Side-chain replacements in an antibody Fv against a (2Fe-2S)-binding protein

The target is a (2Fe-2S)-binding protein from Zoogloeaceae: MPTINVIEHNGIAHQLSADVGQSVMQAVTFAGISSMSADCGGACACATCHAYLDEAWMDRFPPVQETEDAMLDIVPERRPNSRLSCQLVLTEGMDGLTLHLPAAQF

The starting Fv, with its heavy chain (HC) and light chain (LC) each numbered sequentially: VH: QVQLVQSGAEVKKPGASVKVSCKASGYTFTDHSMHWVRQAPGQGLEWMGNIAPVVGIANYAEKFKNRVTMTRDTSISTAYMELSRLRSDDTAVYYCARKAHVRALAYWGQGTLVTVSS VL: DIVMTQSPLSLPVTPGEPASISCRSSQNLDYGSYPPYIEWYLQKPGQSPQLLIYKTSNLYSGVPDRFSGSGSGTDFTLKISRVEAEDVGVYYCFQTSQKPYTFGQGTKVEIK

Here is the predicted structure of the unmutated complex.
């Protein structure tokens, strides 16, 4: 079970135990972190699972696909490290994965 | 082959609205962001906004935010840009453009001239 | 808004000679180790814009290798190693690092 680090916009840090095969969105939502609403349930259709992936981890996931890119173009503050956390599937060796949540103002 | 075919030229009076269409073919319409860019005669390019067709949510440049509406009809693979309360300085060629895999606007429509004159 | 300022605005060239176009942003566009999201477009007379360069320095498919891009921070450059007659038109830089996305004002390249 990888342990992941989730840092809210206000700087509050959470350390979560997550399951291989879960999405990051699922792990954050199951932990009850309310700043991620995930209104679409992970269908890559609402952009409410927007997160900033720590730079060290960008190469550990598949590249942003076209549909994810189109959704990221409509989020309030897209950065080069923006991802939809529903598209980030946990695998073995991801202990210490770190991401930052946006202000969630959508 | 990716193609973006826009509706024909329009002549409008100040205060009217115009709705430009952009019909897409050769790709899965909902997989790619659609952008709108305009160019006044003899002037440079100006980004107006974009739409994510899978959800129909648009994002607008602040300059146009209260006058522009970007929509789409996924059943006919068509994006639309409507500009209201037209002024003479809205006379321009309006382009639709699609991002490619490289996160850049690789595919452009032929442009639609909108002329606003009294 | 990020203002993109091109220099020069008019660039008369002799075929076979190099050309260089500068684009300066009003804000630093670096973000960690990521390349800045700077694109270059050519609009030939009577045509829609066409993509040349993306992510500062990457040549788009089908674009001749006499074109190259470089830069970081606030300063970006498009170079043409040997200008050909087909290269005439207006060149635009474009940033997509921060909304609203903004173009430079254009550089008209023409044969002198």
């Amino acid at each position: 079970m990888p342990t992941i680090n989730v840092i809210e916009h206000n700087g509050i840090a959470h350390q979560l135990s997550a399951d291989v095969g879960q999405s990051v969105m699922q792990a954050v939502t199951f932990a009850g972190i309310s700043s991620m609403s995930a209104d679409c349930g992970g269908a890559c259709a609402c952009a409410t699972c927007h997160a900033y992936l720590d730079e060290a981890w960008m190469d550990r996931f598949p590249p942003v696909q076209e549909t994810e890119d189109a959704m990221l173009d409509i989020v309030p503050e897209r950065r080069p490290n923006s991802r939809l956390s529903c598209q980030l599937v946990l695998t073995e060796g991801m202990d210490g994965l770190t991401l930052h949540l946006p202000a969630a103002q959508f | 082959q990716v193609q973006l075919v826009q509706s024909g030229a329009e002549v409008k009076k100040p205060g009217a609205s115009v709705k430009v269409s952009c019909k897409a073919s050769g790709y899965t319409f909902t997989d790619h962001s659609m952008h709108w860019v305009r160019q006044a005669p003899g002037q440079g390019l100006e980004w107006m906004g974009n739409i994510a067709p899978v959800v129909g949510i648009a994002n607008y440049a602040e300059k146009f935010k209260n006058r522009v509406t970007m929509t789409r009809d996924t059943s006919i693979s068509t994006a639309y840009m409507e500009l209201s309360r037209l002024r003479s300085d809205d006379t321009a060629v309006y382009y639709c453009a699609r991002k490619a895999h490289v996160r850049a606007l690789a595919y452009w429509g032929q442009g639609t001239l909108v002329t606003v004159s009294s | 808004d990020i203002v993109m300022t091109q220099s020069p605005l008019s660039l008369p060239v002799t075929p076979g000679e190099p050309a260089s176009i500068s684009c300066r942003s009003s804000q630093n566009l670096d973000y960690g180790s990521y390349p800045p999201y700077i694109e270059w477009y050519l609009q030939k007379p009577g045509q829609s814009p066409q993509l040349l360069i993306y992510k500062t320095s990457n040549l788009y498919s089908g674009v001749p290798d006499r074109f190259s891009g470089s830069g970081s921070g606030t300063d970006f450059t498009l170079k043409i190693s040997r200008v050909e007659a087909e290269d005439v038109g207006v060149y635009y830089c474009f940033q997509t690092s921060q909304k609203p996305y903004t173009f430079g004002q254009g550089t008209k390249v023409e044969i002198k």

All structures and binding effects here are computed, and only experiments could confirm them.

Problem: What does HC A52->L do to the starting design?

Solution: It is predicted to be neutral. In CDR-H2, alanine rests against target I74, while leucine also reaches A70 and M71. Hydrogen bonds from HC D31 and HC S33 are lost, perhaps offsetting the added packing. The starting design remains the running best.

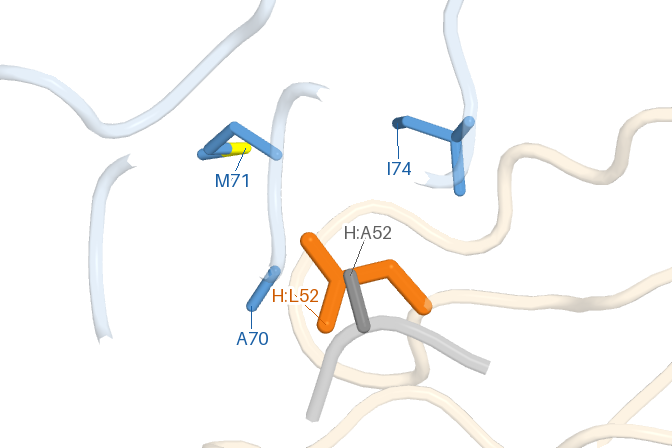
HC A52->L beside target A70, M71 and I74, with the old side chain gray, the new one orange and target residues blue. These views use one predicted model apiece and draw its polar contacts as dashes; the discussion ignores those that don't recur across predictions.

Problem: How does HC S33->D + HC I57->Y + HC K99->I fare?

Solution: The predicted effect is strongly negative, and the mutant is dropped. Originally, HC S33 hydrogen-bonds to target D73, HC I57 lies against target I74 and F106, and HC K99 forms salt bridges with target D69 and D73. The mutant cannot be placed reliably, but adding an acid and removing a base beside these aspartates plausibly causes repulsion.

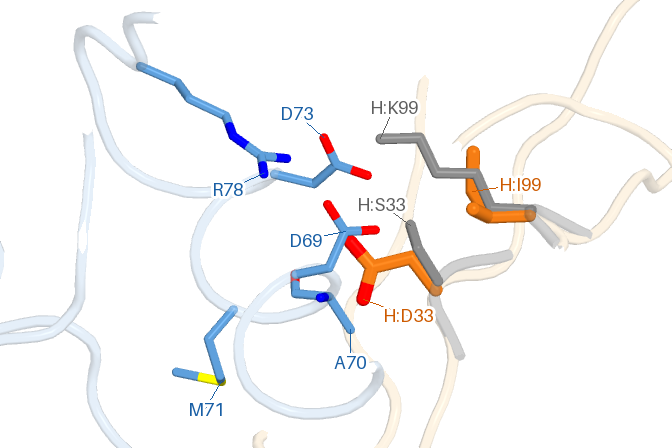
HC K99->I + HC S33->D laid onto the earlier pose, near target D69, D73 and R78.

Problem: What follows from LC Y34->L?

Solution: Predicted binding is about the same, so tyrosine stays. Leucine in this CDR-L1 position keeps the packing against target M58, P80 and N81 but loses E55. The aromatic ring appears dispensable.

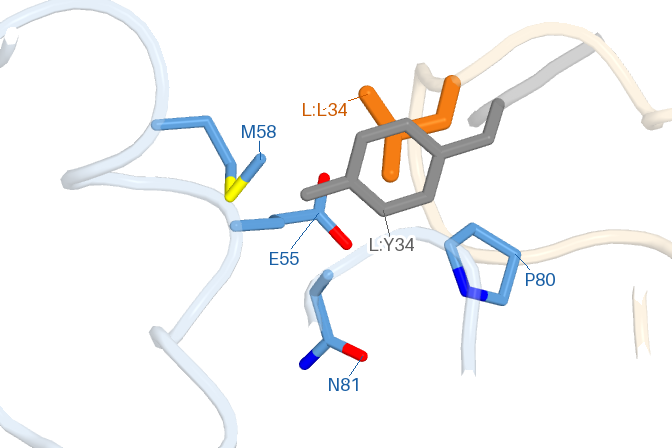
LC Y34->L with target E55, M58, P80 and N81.

Problem: How does HC K99->N + LC Y31->L compare with the running best?

Solution: It is predicted to be deleterious and is set aside. Asparagine lacks the charge that pairs with target D69 and D73. LC Y31 lies along target R79, P80 and N81 and hydrogen-bonds to N81, a bond that a leucine side chain cannot make. Either loss could matter, though no dependable model of the complex emerges.

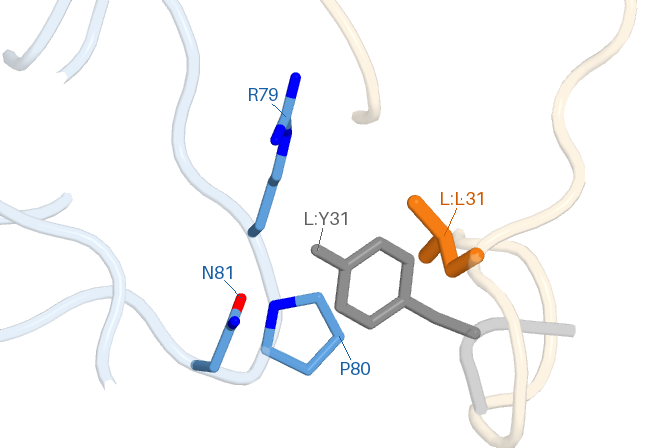
LC Y31->L with target R79, P80 and N81.

Problem: What is the effect of HC S33->A + HC A100->L + LC S33->L?

Solution: The predicted effect is negative, leaving the running best unchanged. The HC serine hydrogen-bonds to target D73 and the LC serine to target E55, while HC A100 only grazes target E66. Losing the hydroxyls or adding bulk may be responsible, but the mutant's placement is uncertain.

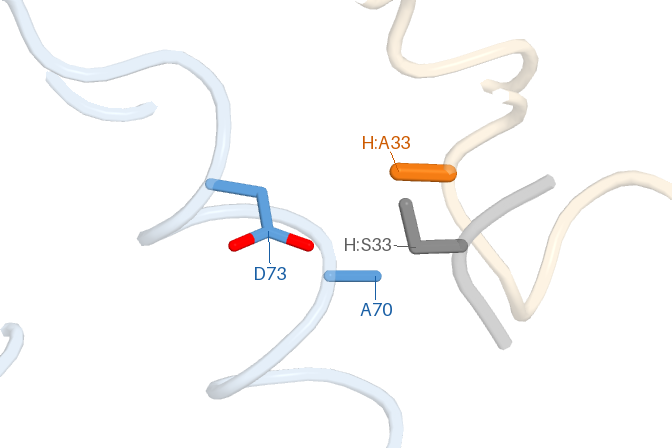
HC S33->A with target A70 and D73.

Problem: What happens with HC S33->Y alone?

Solution: This replacement is predicted to be strongly deleterious and is discarded. The CDR-H1 serine fits against target A70 while bonding to D73. No trustworthy pose is found with tyrosine, whose ring is probably too large for a position so close to the target helix.

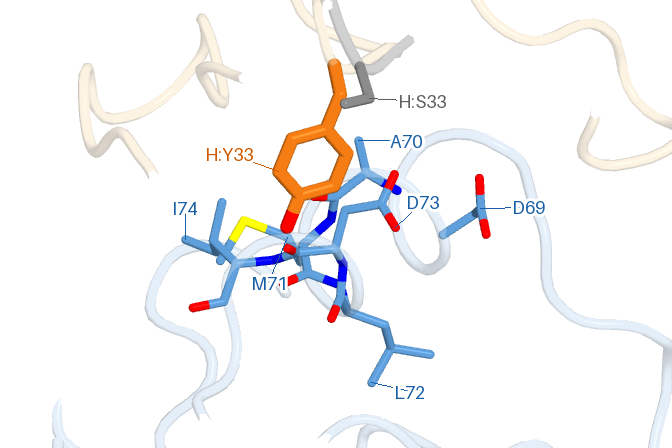
HC S33->Y laid onto the earlier pose, beside target residues D69 through I74.

Problem: Where does HC S33->L + HC V54->D lead?

Solution: It has a negative predicted effect, and neither replacement is kept. Leucine cannot supply serine's hydrogen bond to target D73, and aspartate puts a charge where valine brushes the nonpolar target M71. Both are plausible costs, but the binding geometry is unresolved and they cannot be separated.

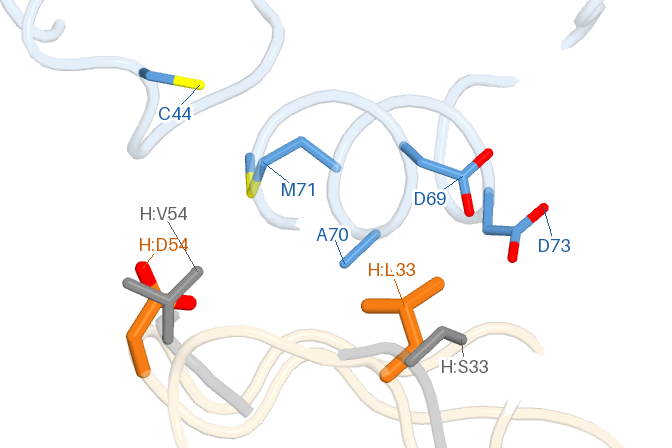
HC S33->L + HC V54->D laid onto the earlier pose, near target A70, M71 and D73.

Problem: What comes of HC V54->I + HC I57->V?

Solution: The pair is predicted to be neutral and is not adopted. HC I54 skims target T67 as well as M71, remaining peripheral. The shorter HC V57 holds target I74 but no longer reaches F106, suggesting that this outer contact is not essential.

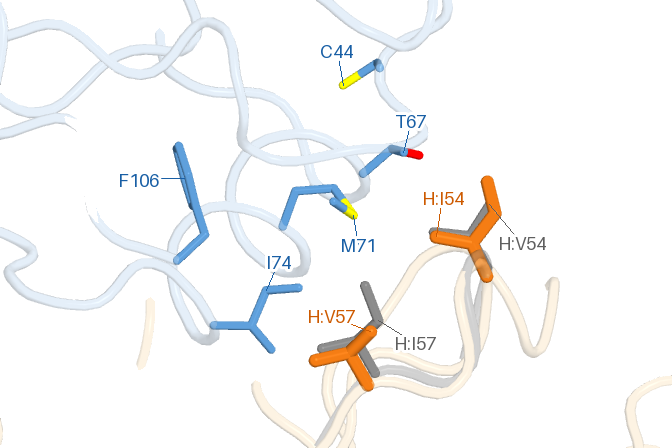
HC I57->V + HC V54->I with target T67, M71, I74 and F106.

Problem: How does HC I57->V + LC Y34->N perform?

Solution: Predicted binding hardly changes, and the starting design stays. Valine again loses target F106. Asparagine gives up tyrosine's packing and retains only a glancing contact with target E55, while HC N50 gains packing against target D73. In this pose, LC position 34 seems tolerant.

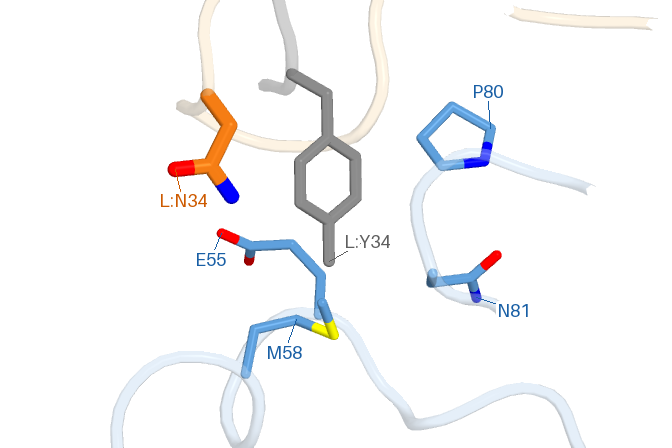
LC Y34->N with target E55, M58, P80 and N81.

Problem: What results from HC S33->N + HC V55->L + HC K99->Y?

Solution: The predicted effect is positive, and this mutant becomes the running best. The Fv shifts on the target. HC N33 hydrogen-bonds to the backbone of target A70, replacing serine's bond to D73, and HC L55 meets target D39 instead of A45 and M71. HC Y99 trades lysine's salt bridges for packing against target A70 and D73 and a hydrogen bond to D73, which HC N50 now bonds to as well. Neutral donors can apparently satisfy this aspartate, though no single replacement can be credited.

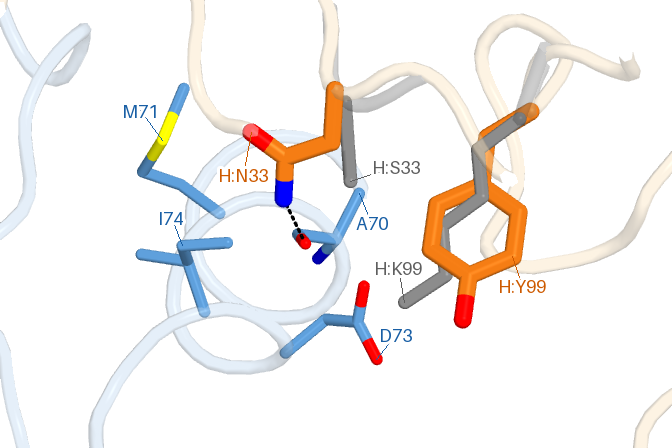
HC K99->Y + HC S33->N near target A70 and D73, with the old binder laid onto the new pose.

Problem: What does HC N33->T + HC Y99->K + LC Y34->F + LC Y37->S do?

Solution: It is predicted to be beneficial, and all four replacements are carried forward. The pose moves again. HC T33 exchanges the backbone bond for packing against target A70 and D73 and a hydrogen bond to D73. HC K99 restores the salt bridges to target D69 and D73.

In the previous pose, LC Y34 touches target V64 and bonds to R78, whereas LC F34 lies against target E55, P80 and N81. LC S37 makes no lasting contact, giving up tyrosine's hydrogen bonds to target D69 and R78. Threonine's compact pairing of hydroxyl and methyl may suit the helix, but the gain belongs to the whole set.

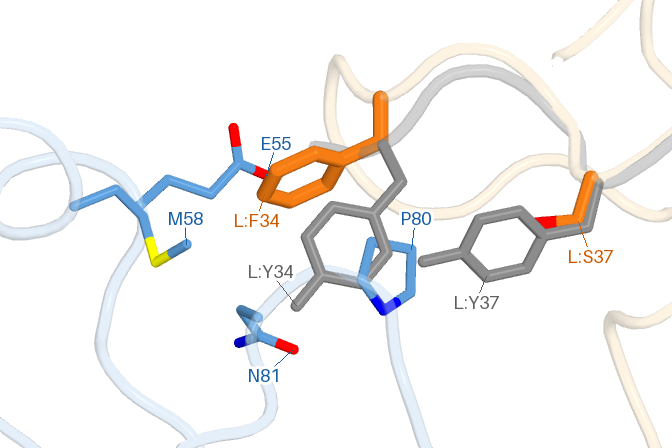
LC Y34->F + LC Y37->S near target E55, M58, P80 and N81, with the old binder laid onto the new pose.

Problem: How does HC L55->I + LC Y31->I fare?

Solution: The predicted effect is negative, so the running best stands. HC I55 keeps target C46 and M71 but swaps A45 for I74. LC I31 still meets target R79 and P80, yet loses both packing and the hydrogen bond at N81. That loss is a reasonable explanation, although the HC replacement may contribute.

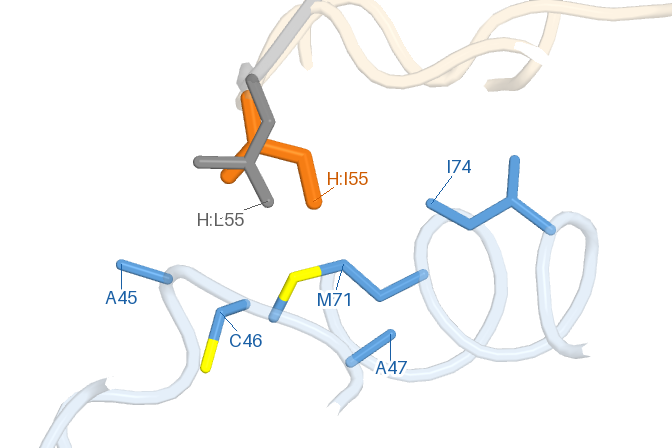
HC L55->I with target A45, C46, M71 and I74.

Problem: What follows from HC R103->F + LC Y31->L + LC F34->Y?

Solution: The mutant is predicted to be strongly deleterious and is not retained. It has no reliable pose, but phenylalanine cannot reproduce the salt bridge from HC R103 to target D69, nor leucine the hydrogen bond to target N81. Tyrosine at LC position 34 is tolerated in earlier designs, making it a less likely cause.

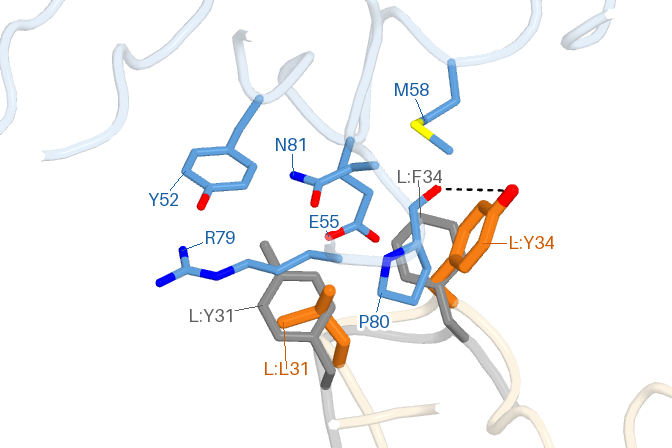
LC F34->Y + LC Y31->L with target E55, R79, P80 and N81.

Problem: What is the effect of HC A106->G?

Solution: A positive predicted effect makes this the running best. Neither residue at this CDR-H3 position keeps contact with the target. Elsewhere, HC R103 gains a salt bridge to target E66 and HC D31 no longer sits near that like charge, while some packing against target M71 and F106 is lost. Glycine may let the loop settle differently, but direct contacts do not explain the result.

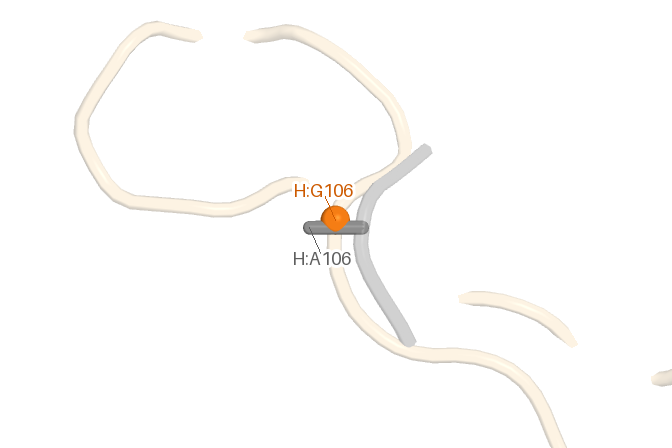
HC A106->G, with no target residue near enough to draw.

Problem: What happens with HC A52->P + LC Y31->W + LC F34->Y?

Solution: The predicted effect is strongly negative, and the mutant is set aside. Beforehand, HC A52 touches target I74, and both LC rings lie against the target loop at P80 and N81. Proline may distort CDR-H2, and tryptophan may fit poorly where tyrosine bonds to target N81. Without a credible pose, both ideas remain conjecture.

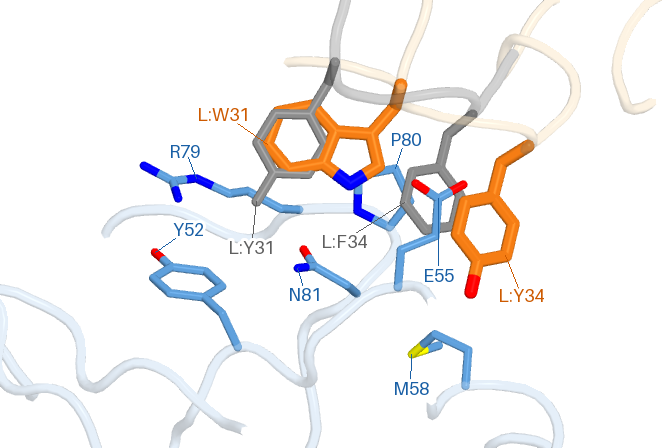
LC Y31->W + LC F34->Y with target E55, R79, P80 and N81.

Problem: How does HC A52->L + HC N59->S compare with the running best?

Solution: The pair is predicted to be beneficial and is kept. Leucine extends alanine's contact with target I74 to A70 and M71, and serine settles against target I74, which asparagine only grazes. HC I57 regains target F106, although HC R103 loses its bridge to target E66. Fuller coverage of this nonpolar patch may help. Since the same leucine is neutral in the starting design, any benefit from it probably depends on HC S59 or the intervening replacements.

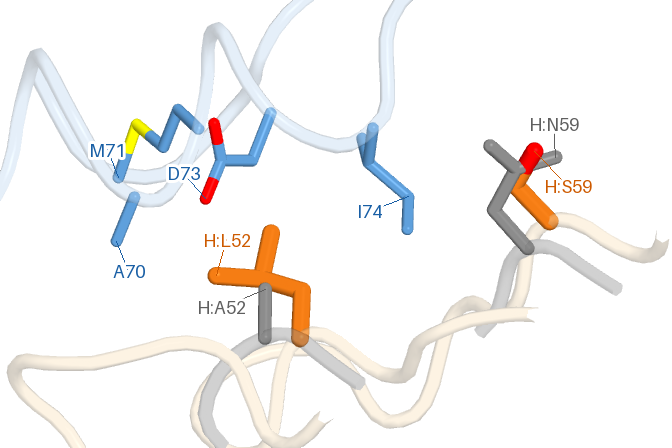
HC A52->L + HC N59->S with target A70, M71, D73 and I74.

This mutant is the best overall, with a large predicted improvement over the start and a confidently modelled interface. It carries HC S33->T + HC A52->L + HC V55->L + HC N59->S + HC A106->G + LC Y34->F + LC Y37->S.

Its sequence: VH: QVQLVQSGAEVKKPGASVKVSCKASGYTFTDHTMHWVRQAPGQGLEWMGNILPVLGIASYAEKFKNRVTMTRDTSISTAYMELSRLRSDDTAVYYCARKAHVRALGYWGQGTLVTVSS VL: DIVMTQSPLSLPVTPGEPASISCRSSQNLDYGSFPPSIEWYLQKPGQSPQLLIYKTSNLYSGVPDRFSGSGSGTDFTLKISRVEAEDVGVYYCFQTSQKPYTFGQGTKVEIK

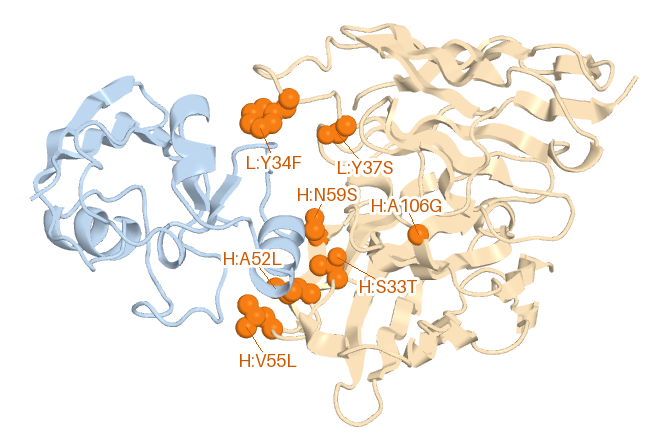
The final complex, with the target pale blue, the binder pale orange and side chains that differ from the start as orange spheres.

The predictions favor a binder that meets the target's acidic helix with positive charges and hydrogen-bond donors: HC K99 at target D69 and D73, HC R103 at target D69, and HC H101 at target E66. Tyrosine can also serve at HC position 99 in a shifted pose. HC position 33 suits a small, uncharged polar residue such as threonine. Aliphatic side chains at HC positions 52, 55 and 57 cover target A45, C46, A70, M71 and I74, and glycine is favored over alanine at HC position 106, away from direct contact.

Along the target loop from R79 to N81, the predictions favor keeping LC Y31, although it is only ever replaced alongside other residues. LC position 34 is more permissive. The changes to avoid are bulk at HC position 33 and, on the less direct evidence of combined replacements, an acid there or the removal of polar partners for target D69, D73 and N81.